# Nanobody design against a Rotaria bromodomain-containing protein

The target is a bromodomain-containing protein from Rotaria sp. Silwood2, possibly just one domain of it.

Target sequence: MAWPFQKPVDIKDVPNYYSIIKDPMDLTTLKTKVMNSKFKTICDYIRDVNKIFNNCRQFNPINSTFSQCANVVDNYFRQLLENLMIKDYN

Starting nanobody, numbered sequentially along the chain: QVQLQESGGGSVQAGGSLKLSCAASGRIFAILLMGWFRQAPGQDREFVATILLDGGTLYADSVKGRFTISRDNAKNTGYLQMNSLKPEDTAVYYCAALIVESGYLLLLDVYWGQGTQVTVSS

Co-folded model of the target and the binder:
């Protein structure tokens, strides 16, 4: 039992995952892309972060622990981005 | 460059209590989740509890009613109050956190502590 979002889903653990999720993303892959300067804009980075949450909700039932966690984390991450943008403009 | 440090582990008799702490330090913009996992020898790492930024909590069935997770956002510290401890709670307890780092991209990543031993004797 691993913390959600941390690593690419292993096909041995979840054989049908990649038949359902066509644009996978996880925090380890995300960090690797940051360290290799793969993001040209912050919007591109945010798009990959959103994939993590959207994939989790697409694969898992709406009331599952994983989907509920994705919703809370997504909402807080969005709030942090909005607060930072408001702070920067004011 | 975020680090998590657990403390508060130790040995206790069955029925006793311990309170674990997990202090996060480094370039932290926000801690979105904090949680605890445990690993007994020869076993896989097991989820124990998590606390969300909104205060919501999730517990493994084996610890519900006995363990309470909390956090102090001002100190970047999470806590696990463990009551009514049983010998089967014996494990190394690991803190984990999903953290937005301060910096150019607000990097989101998972961090783990080094673990703290909890031993519950009969």
């Amino acid at each position: 039992m691993a913390w959600p979002f941390q690593k690419p889903v292993d096909i041995k653990d979840v054989p049908n995952y990649y038949s359902i999720i066509k644009d996978p993303m996880d925090l380890t892959t995300l960090k690797t892309k940051v360290m290799n300067s793969k993001f040209k804009t912050i919007c591109d980075y945010i798009r990959d972060v959103n994939k993590i949450f959207n994939n989790c909700r697409q694969f898992n039932p709406i009331n599952s622990t994983f989907s509920q966690c994705a919703n809370v984390v997504d909402n807080y991450f969005r709030q942090l981005l909005e607060n930072l943008m408001i702070k920067d403009y004011n | 460059q975020v680090q998590l440090q657990e403390s508060g582990g130790g040995s206790v008799q069955a029925g006793g209590s311990l309170k674990l702490s997990c202090a996060a330090s480094g370039r932290i913009f926000a801690i979105l989740l904090m949680g605890w996992f445990r690993q007994a020898p020869g076993q896989d790492r097991e989820f124990v509890a998590t606390i969300l930024l909104d205060g919501g909590t999730l517990y493994a069935d084996s610890v519900k009613g006995r363990f309470t997770i909390s956090r102090d956002n001002a100190k970047n510290t999470g806590y696990l109050q463990m009551n009514s401890l049983k010998p089967e709670d014996t494990a190394v307890y690991y803190c984990a956190a999903l953290i937005v780092e301060s910096g150019y991209l607000l990097l989101l990543d998972v961090y783990w502590g080094q673990g703290t031993q909890v031993t519950v004797s009969s």

Every structure here, and every gain, loss or tie, is a computational estimate rather than a measurement.

## The CDR3 contacts

Round 1 tries L105Q, which scores below the starting design. The binder's Leu105 rests against target Val34 and Ile42, both in helices, whereas glutamine yields no reliable model of the complex. A polar amide probably suits this greasy patch poorly.

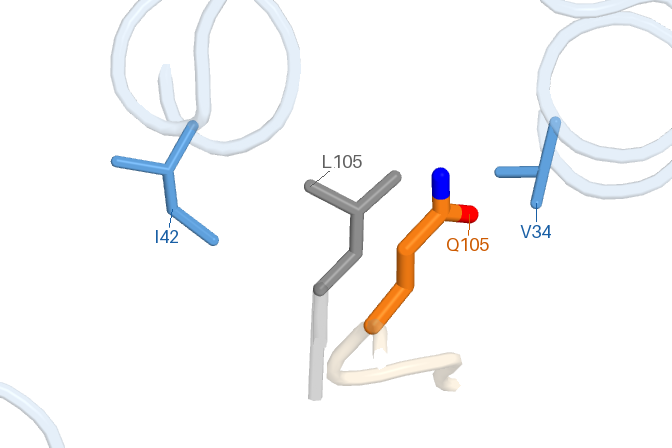
L105Q beside target Val34 and Ile42, with the old side chain gray, the new one orange and target residues blue. Each close-up shows one of several predicted models, with close polar atoms joined by dashes; the text goes by what most predictions agree on, which may be fewer bonds.

In round 2, V110T is expected to enhance affinity greatly and becomes the incumbent. Valine contacts target Gln6 in the N-terminal loop. Threonine keeps that contact and also meets target Trp3, forming a hydrogen bond to it. Adding a polar partner with little change in size plausibly explains the gain.

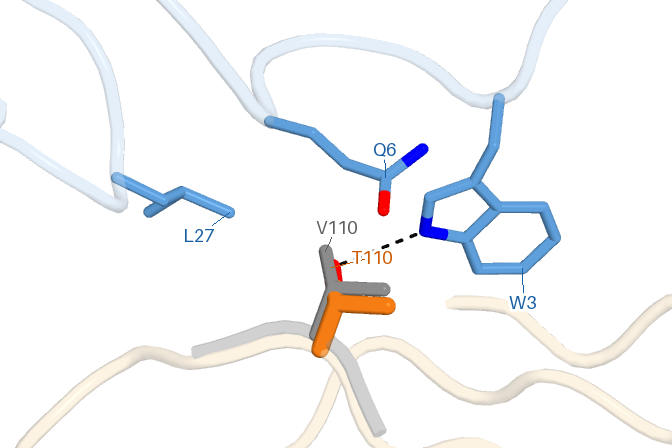
V110T with target Trp3, Gln6 and Leu27.

## The helical face and its surroundings

Round 3, L32N in CDR1, ranks far worse than the incumbent. The binder's Leu32 only grazes target Val73, Tyr76 and Leu80, yet asparagine leaves the binding arrangement uncertain. The site is largely nonpolar, but such light contacts hardly explain so large a loss.

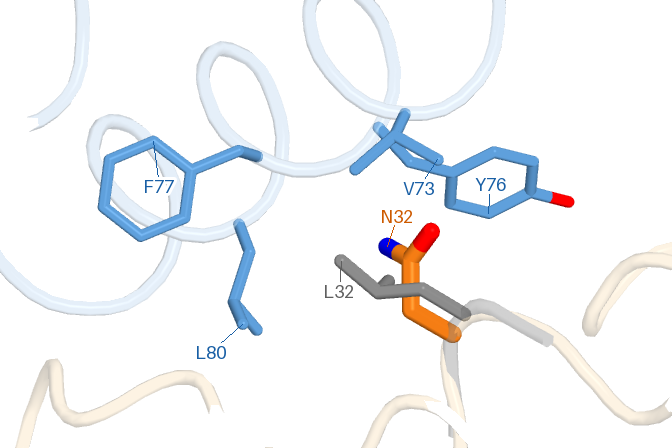
L32N with target Val73, Tyr76, Phe77 and Leu80.

Round 4 combines L58F+L108D, and the modelled interaction gets weaker. In CDR2, Phe58 trades leucine's contact with target Met1 for one with Thr65. In CDR3, Leu108 lies against target Leu27 and makes a backbone hydrogen bond to Tyr45; aspartate loses that bond and only skims Leu27. The binder also shifts position. A charge in this hydrophobic spot is a likely culprit, though the swaps are not separated.

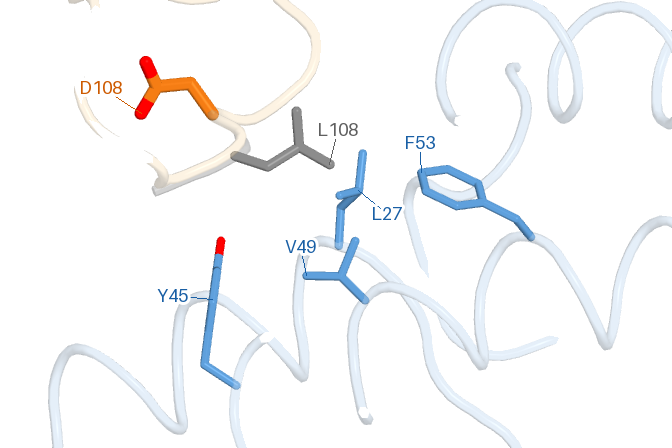
L108D with target Leu27, Tyr45, Val49 and Phe53.

L53W, the CDR2 swap in round 5, scores level with the incumbent and is not kept. Leucine and tryptophan both lean on target Tyr76, so the larger ring appears tolerated without offering an advantage.

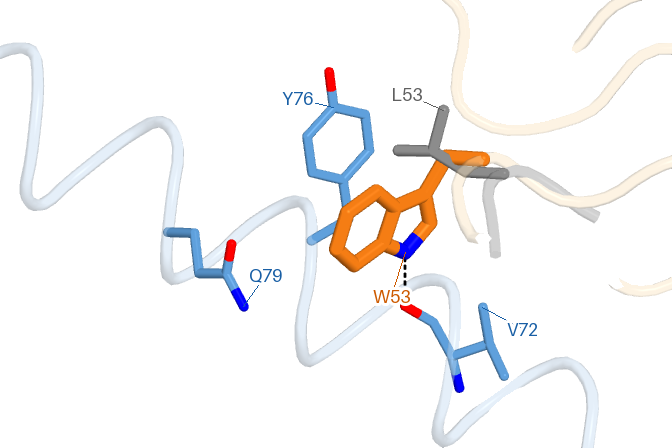
L53W with target Val72, Tyr76 and Gln79.

Round 6 brings L32I, computed to be strongly unfavorable. Isoleucine sits more firmly against target Tyr76 and Leu80 than leucine does, while the binder's Leu98 loses target Phe5. Together with round 3, this suggests that position 32 needs leucine's particular shape as well as its hydrophobicity.

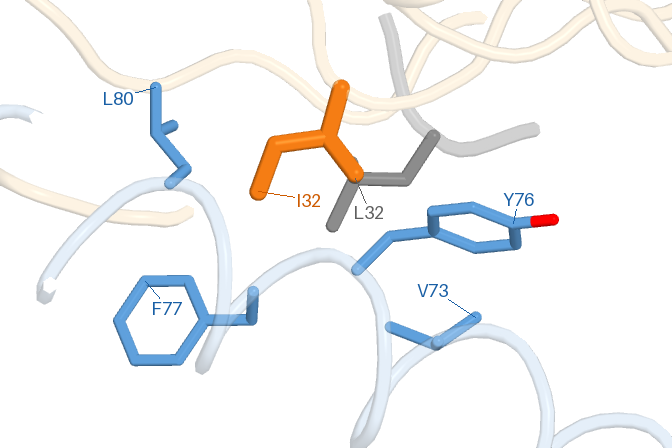
L32I with target Val73, Tyr76, Phe77 and Leu80.

With D54I in round 7, the design ranks worse. Both side chains at this CDR2 position just brush target Val72, so the added hydrophobicity buys no closer fit. Elsewhere, the binder's Leu58 gains target Thr65, but its Leu98 and Thr110 lose target Phe5 and Gln6, respectively.

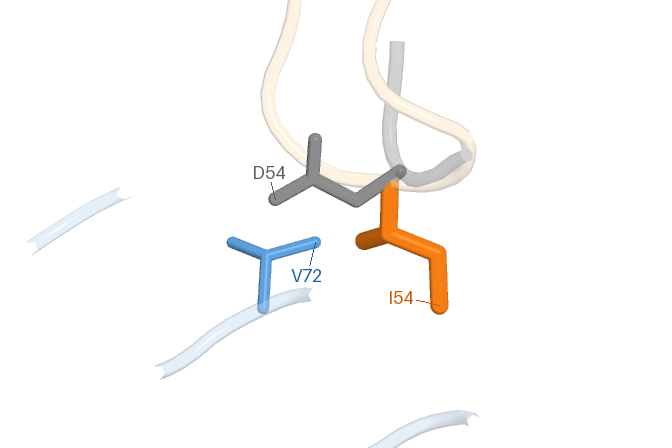
D54I beside target Val72.

## Target Trp3 and the CDR2 contacts

Round 8 tests A96I, which scores far below the incumbent. Ala96, at the base of the binder's CDR3, lies against target Trp3; with isoleucine, no dependable placement emerges. A branched side chain may crowd the space the tryptophan ring needs.

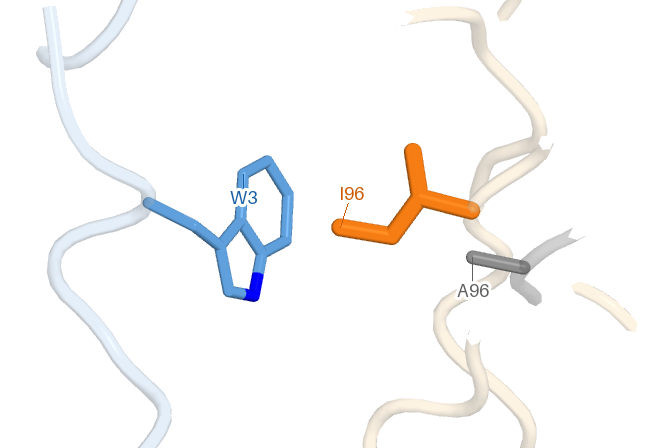
A96I beside target Trp3.

The pair D54N+L58F in round 9 is computed to be favorable, and both swaps enter the incumbent. Asn54 settles against target Val72, which aspartate scarcely reaches, while Phe58 leaves target Met1 for Thr65 and Gln68. Removing a charge beside valine and laying a broad ring on the helix could each help, but neither is tested alone. The result does add to the suspicion against L108D in round 4.

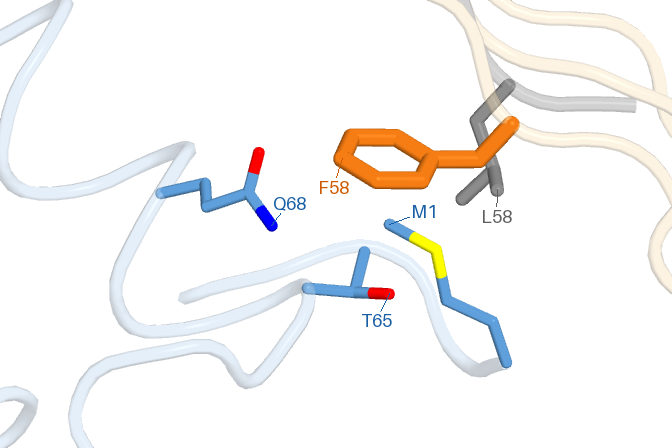
L58F with target Met1, Thr65 and Gln68.

Round 10, F58E, is expected to reduce affinity. Glutamate forms a hydrogen bond to target Thr65 but gives up the ring's packing against Thr65 and Gln68. That bond apparently cannot repay the lost surface and the cost of drawing a charge out of water.

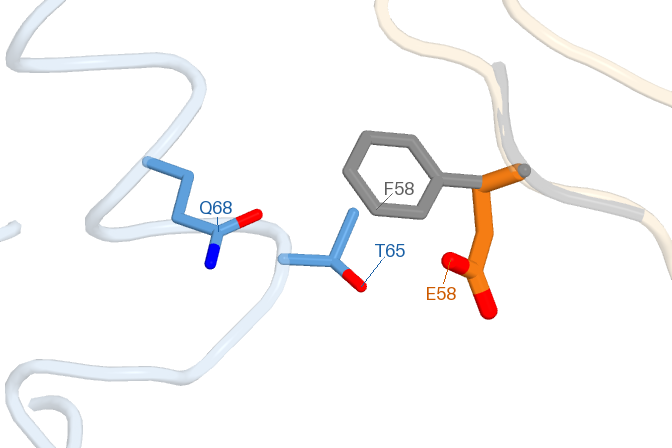
F58E with target Thr65 and Gln68.

In round 11, L53I ranks better and is carried forward. Isoleucine contacts target Tyr76 just as leucine does, and the binder's Leu33 and Leu106 actually lose target Cys69 and Leu80, respectively. The contacts do not account for this gain.

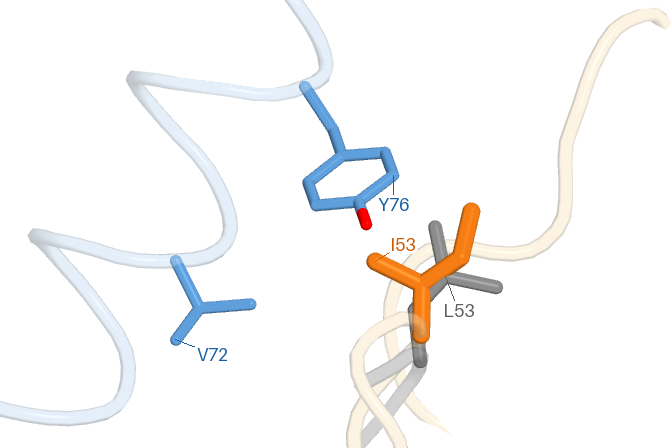
L53I with target Val72 and Tyr76.

## Around the N-terminal loop and along CDR3

Round 12 makes T110G, and the modelled interaction gets much weaker. Threonine's hydrogen bond to target Trp3 disappears along with its packing against Trp3 and Gln6, leaving glycine only faintly in touch with Gln6 and Leu27. This supports the reading of round 2, although glycine's flexibility may also hurt.

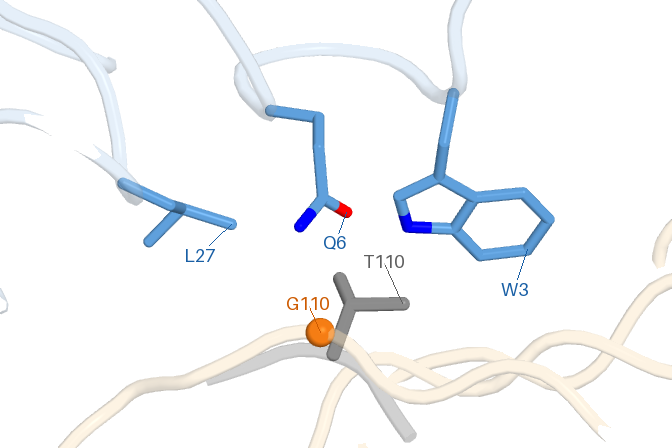
T110G with target Trp3, Gln6 and Leu27.

L33Y+I53T, in round 13, ranks far worse. In CDR1, Leu33 contacts target Trp3, Pro4 and Val73. Tyrosine extends to Phe5 and Cys69 and forms hydrogen bonds to Gln6 and the Pro4 backbone, while the binder's Thr53 stays against target Tyr76. However, the binder's Thr110 loses its bond to Trp3, and its Leu98 loses Phe5 and Val73. The bulky ring may disrupt its neighbors, though the smaller, more polar Thr53 could share the blame.

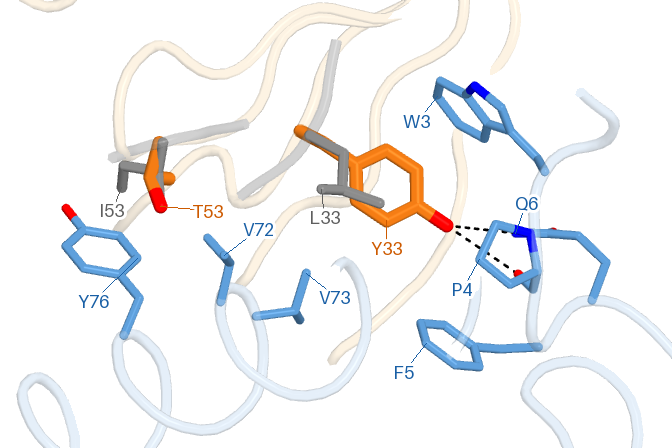
L33Y+I53T with target Trp3, Pro4, Phe5, Gln6, Val72, Val73 and Tyr76.

Round 14 tries M34W in CDR1, which is computed to be roughly neutral and is set aside. Methionine and tryptophan both make only glancing contact with target Trp3, so the extra bulk seems to add little.

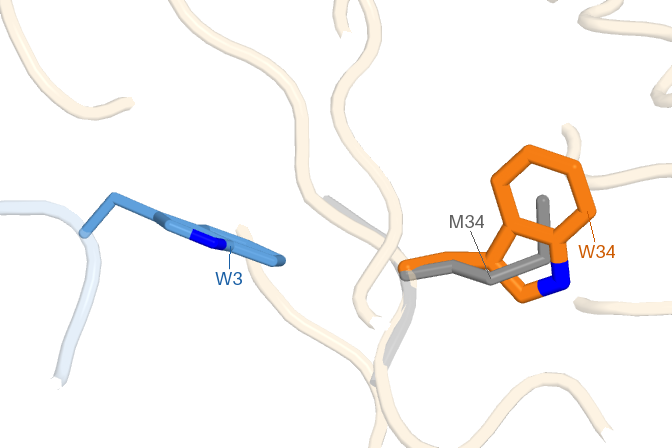
M34W beside target Trp3.

For L33M in round 15, the design scores above the incumbent and replaces it. Methionine keeps leucine's contacts with target Trp3, Pro4 and Val73 and adds Cys69, while the binder's framework Trp112 gains a hydrogen bond to target Gln6. A flexible, unbranched chain probably fits well between the target's loop and helix.

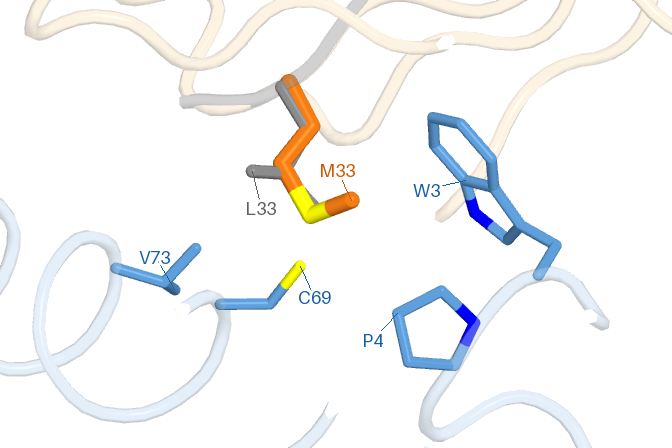
L33M with target Trp3, Pro4, Cys69 and Val73.

Round 16, S102L in CDR3, leaves predicted affinity about the same, and the incumbent stays. Neither serine nor leucine makes a lasting contact with the target, which likely explains the indifference.

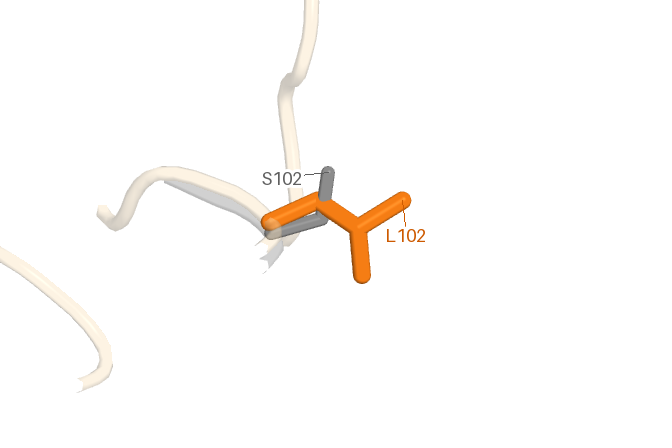
S102L, with no target residue close enough to be drawn.

## The whole interface

The best design is the round 15 incumbent, carrying L33M+L53I+D54N+L58F+V110T. It ranks far better than the start, and its interface is predicted with confidence.

Final sequence: QVQLQESGGGSVQAGGSLKLSCAASGRIFAILMMGWFRQAPGQDREFVATILINGGTFYADSVKGRFTISRDNAKNTGYLQMNSLKPEDTAVYYCAALIVESGYLLLLDTYWGQGTQVTVSS

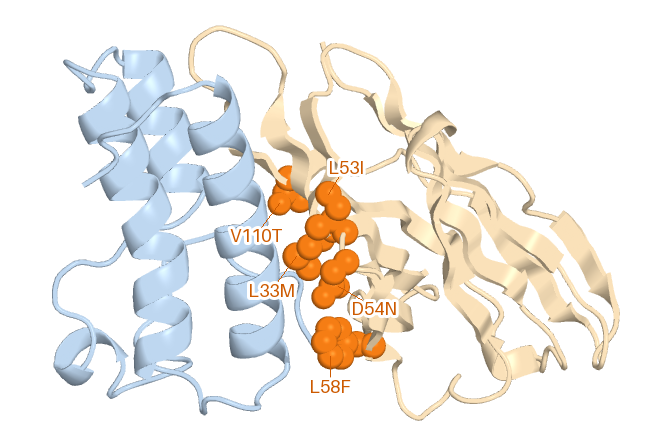
The final complex, with the target pale blue, the binder pale orange and side chains that differ from the start as orange spheres.

At the target's N-terminal loop, the predictions favor a close fit around Trp3. The binder supplies a small alanine at 96, a flexible methionine at 33 and a hydrogen-bonding threonine at 110, supported by framework Phe37 and Trp112.

Along the target's helical face from Thr65 to Leu80, they favor uncharged, well-shaped binder side chains: leucine at 32, isoleucine at 53, and the jointly introduced Asn54 and Phe58. In CDR3, they favor keeping hydrophobic Leu105 against target Ile42 and, less certainly, Leu108 against Leu27 and Phe53. The binder's Asp109 retains its salt bridge to target Lys31, though it is never varied.

The predictions argue against polar swaps at binder positions 32 and 105, isoleucine at 32, 54 or 96, glutamate at 58 and glycine at 110. Aspartate at 108 and tyrosine at 33 are suspect but appear only in pairs. Extra bulk at 34, 53 or 102 brings no computed benefit, and a new hydrogen bond seems to help only when the surrounding packing survives.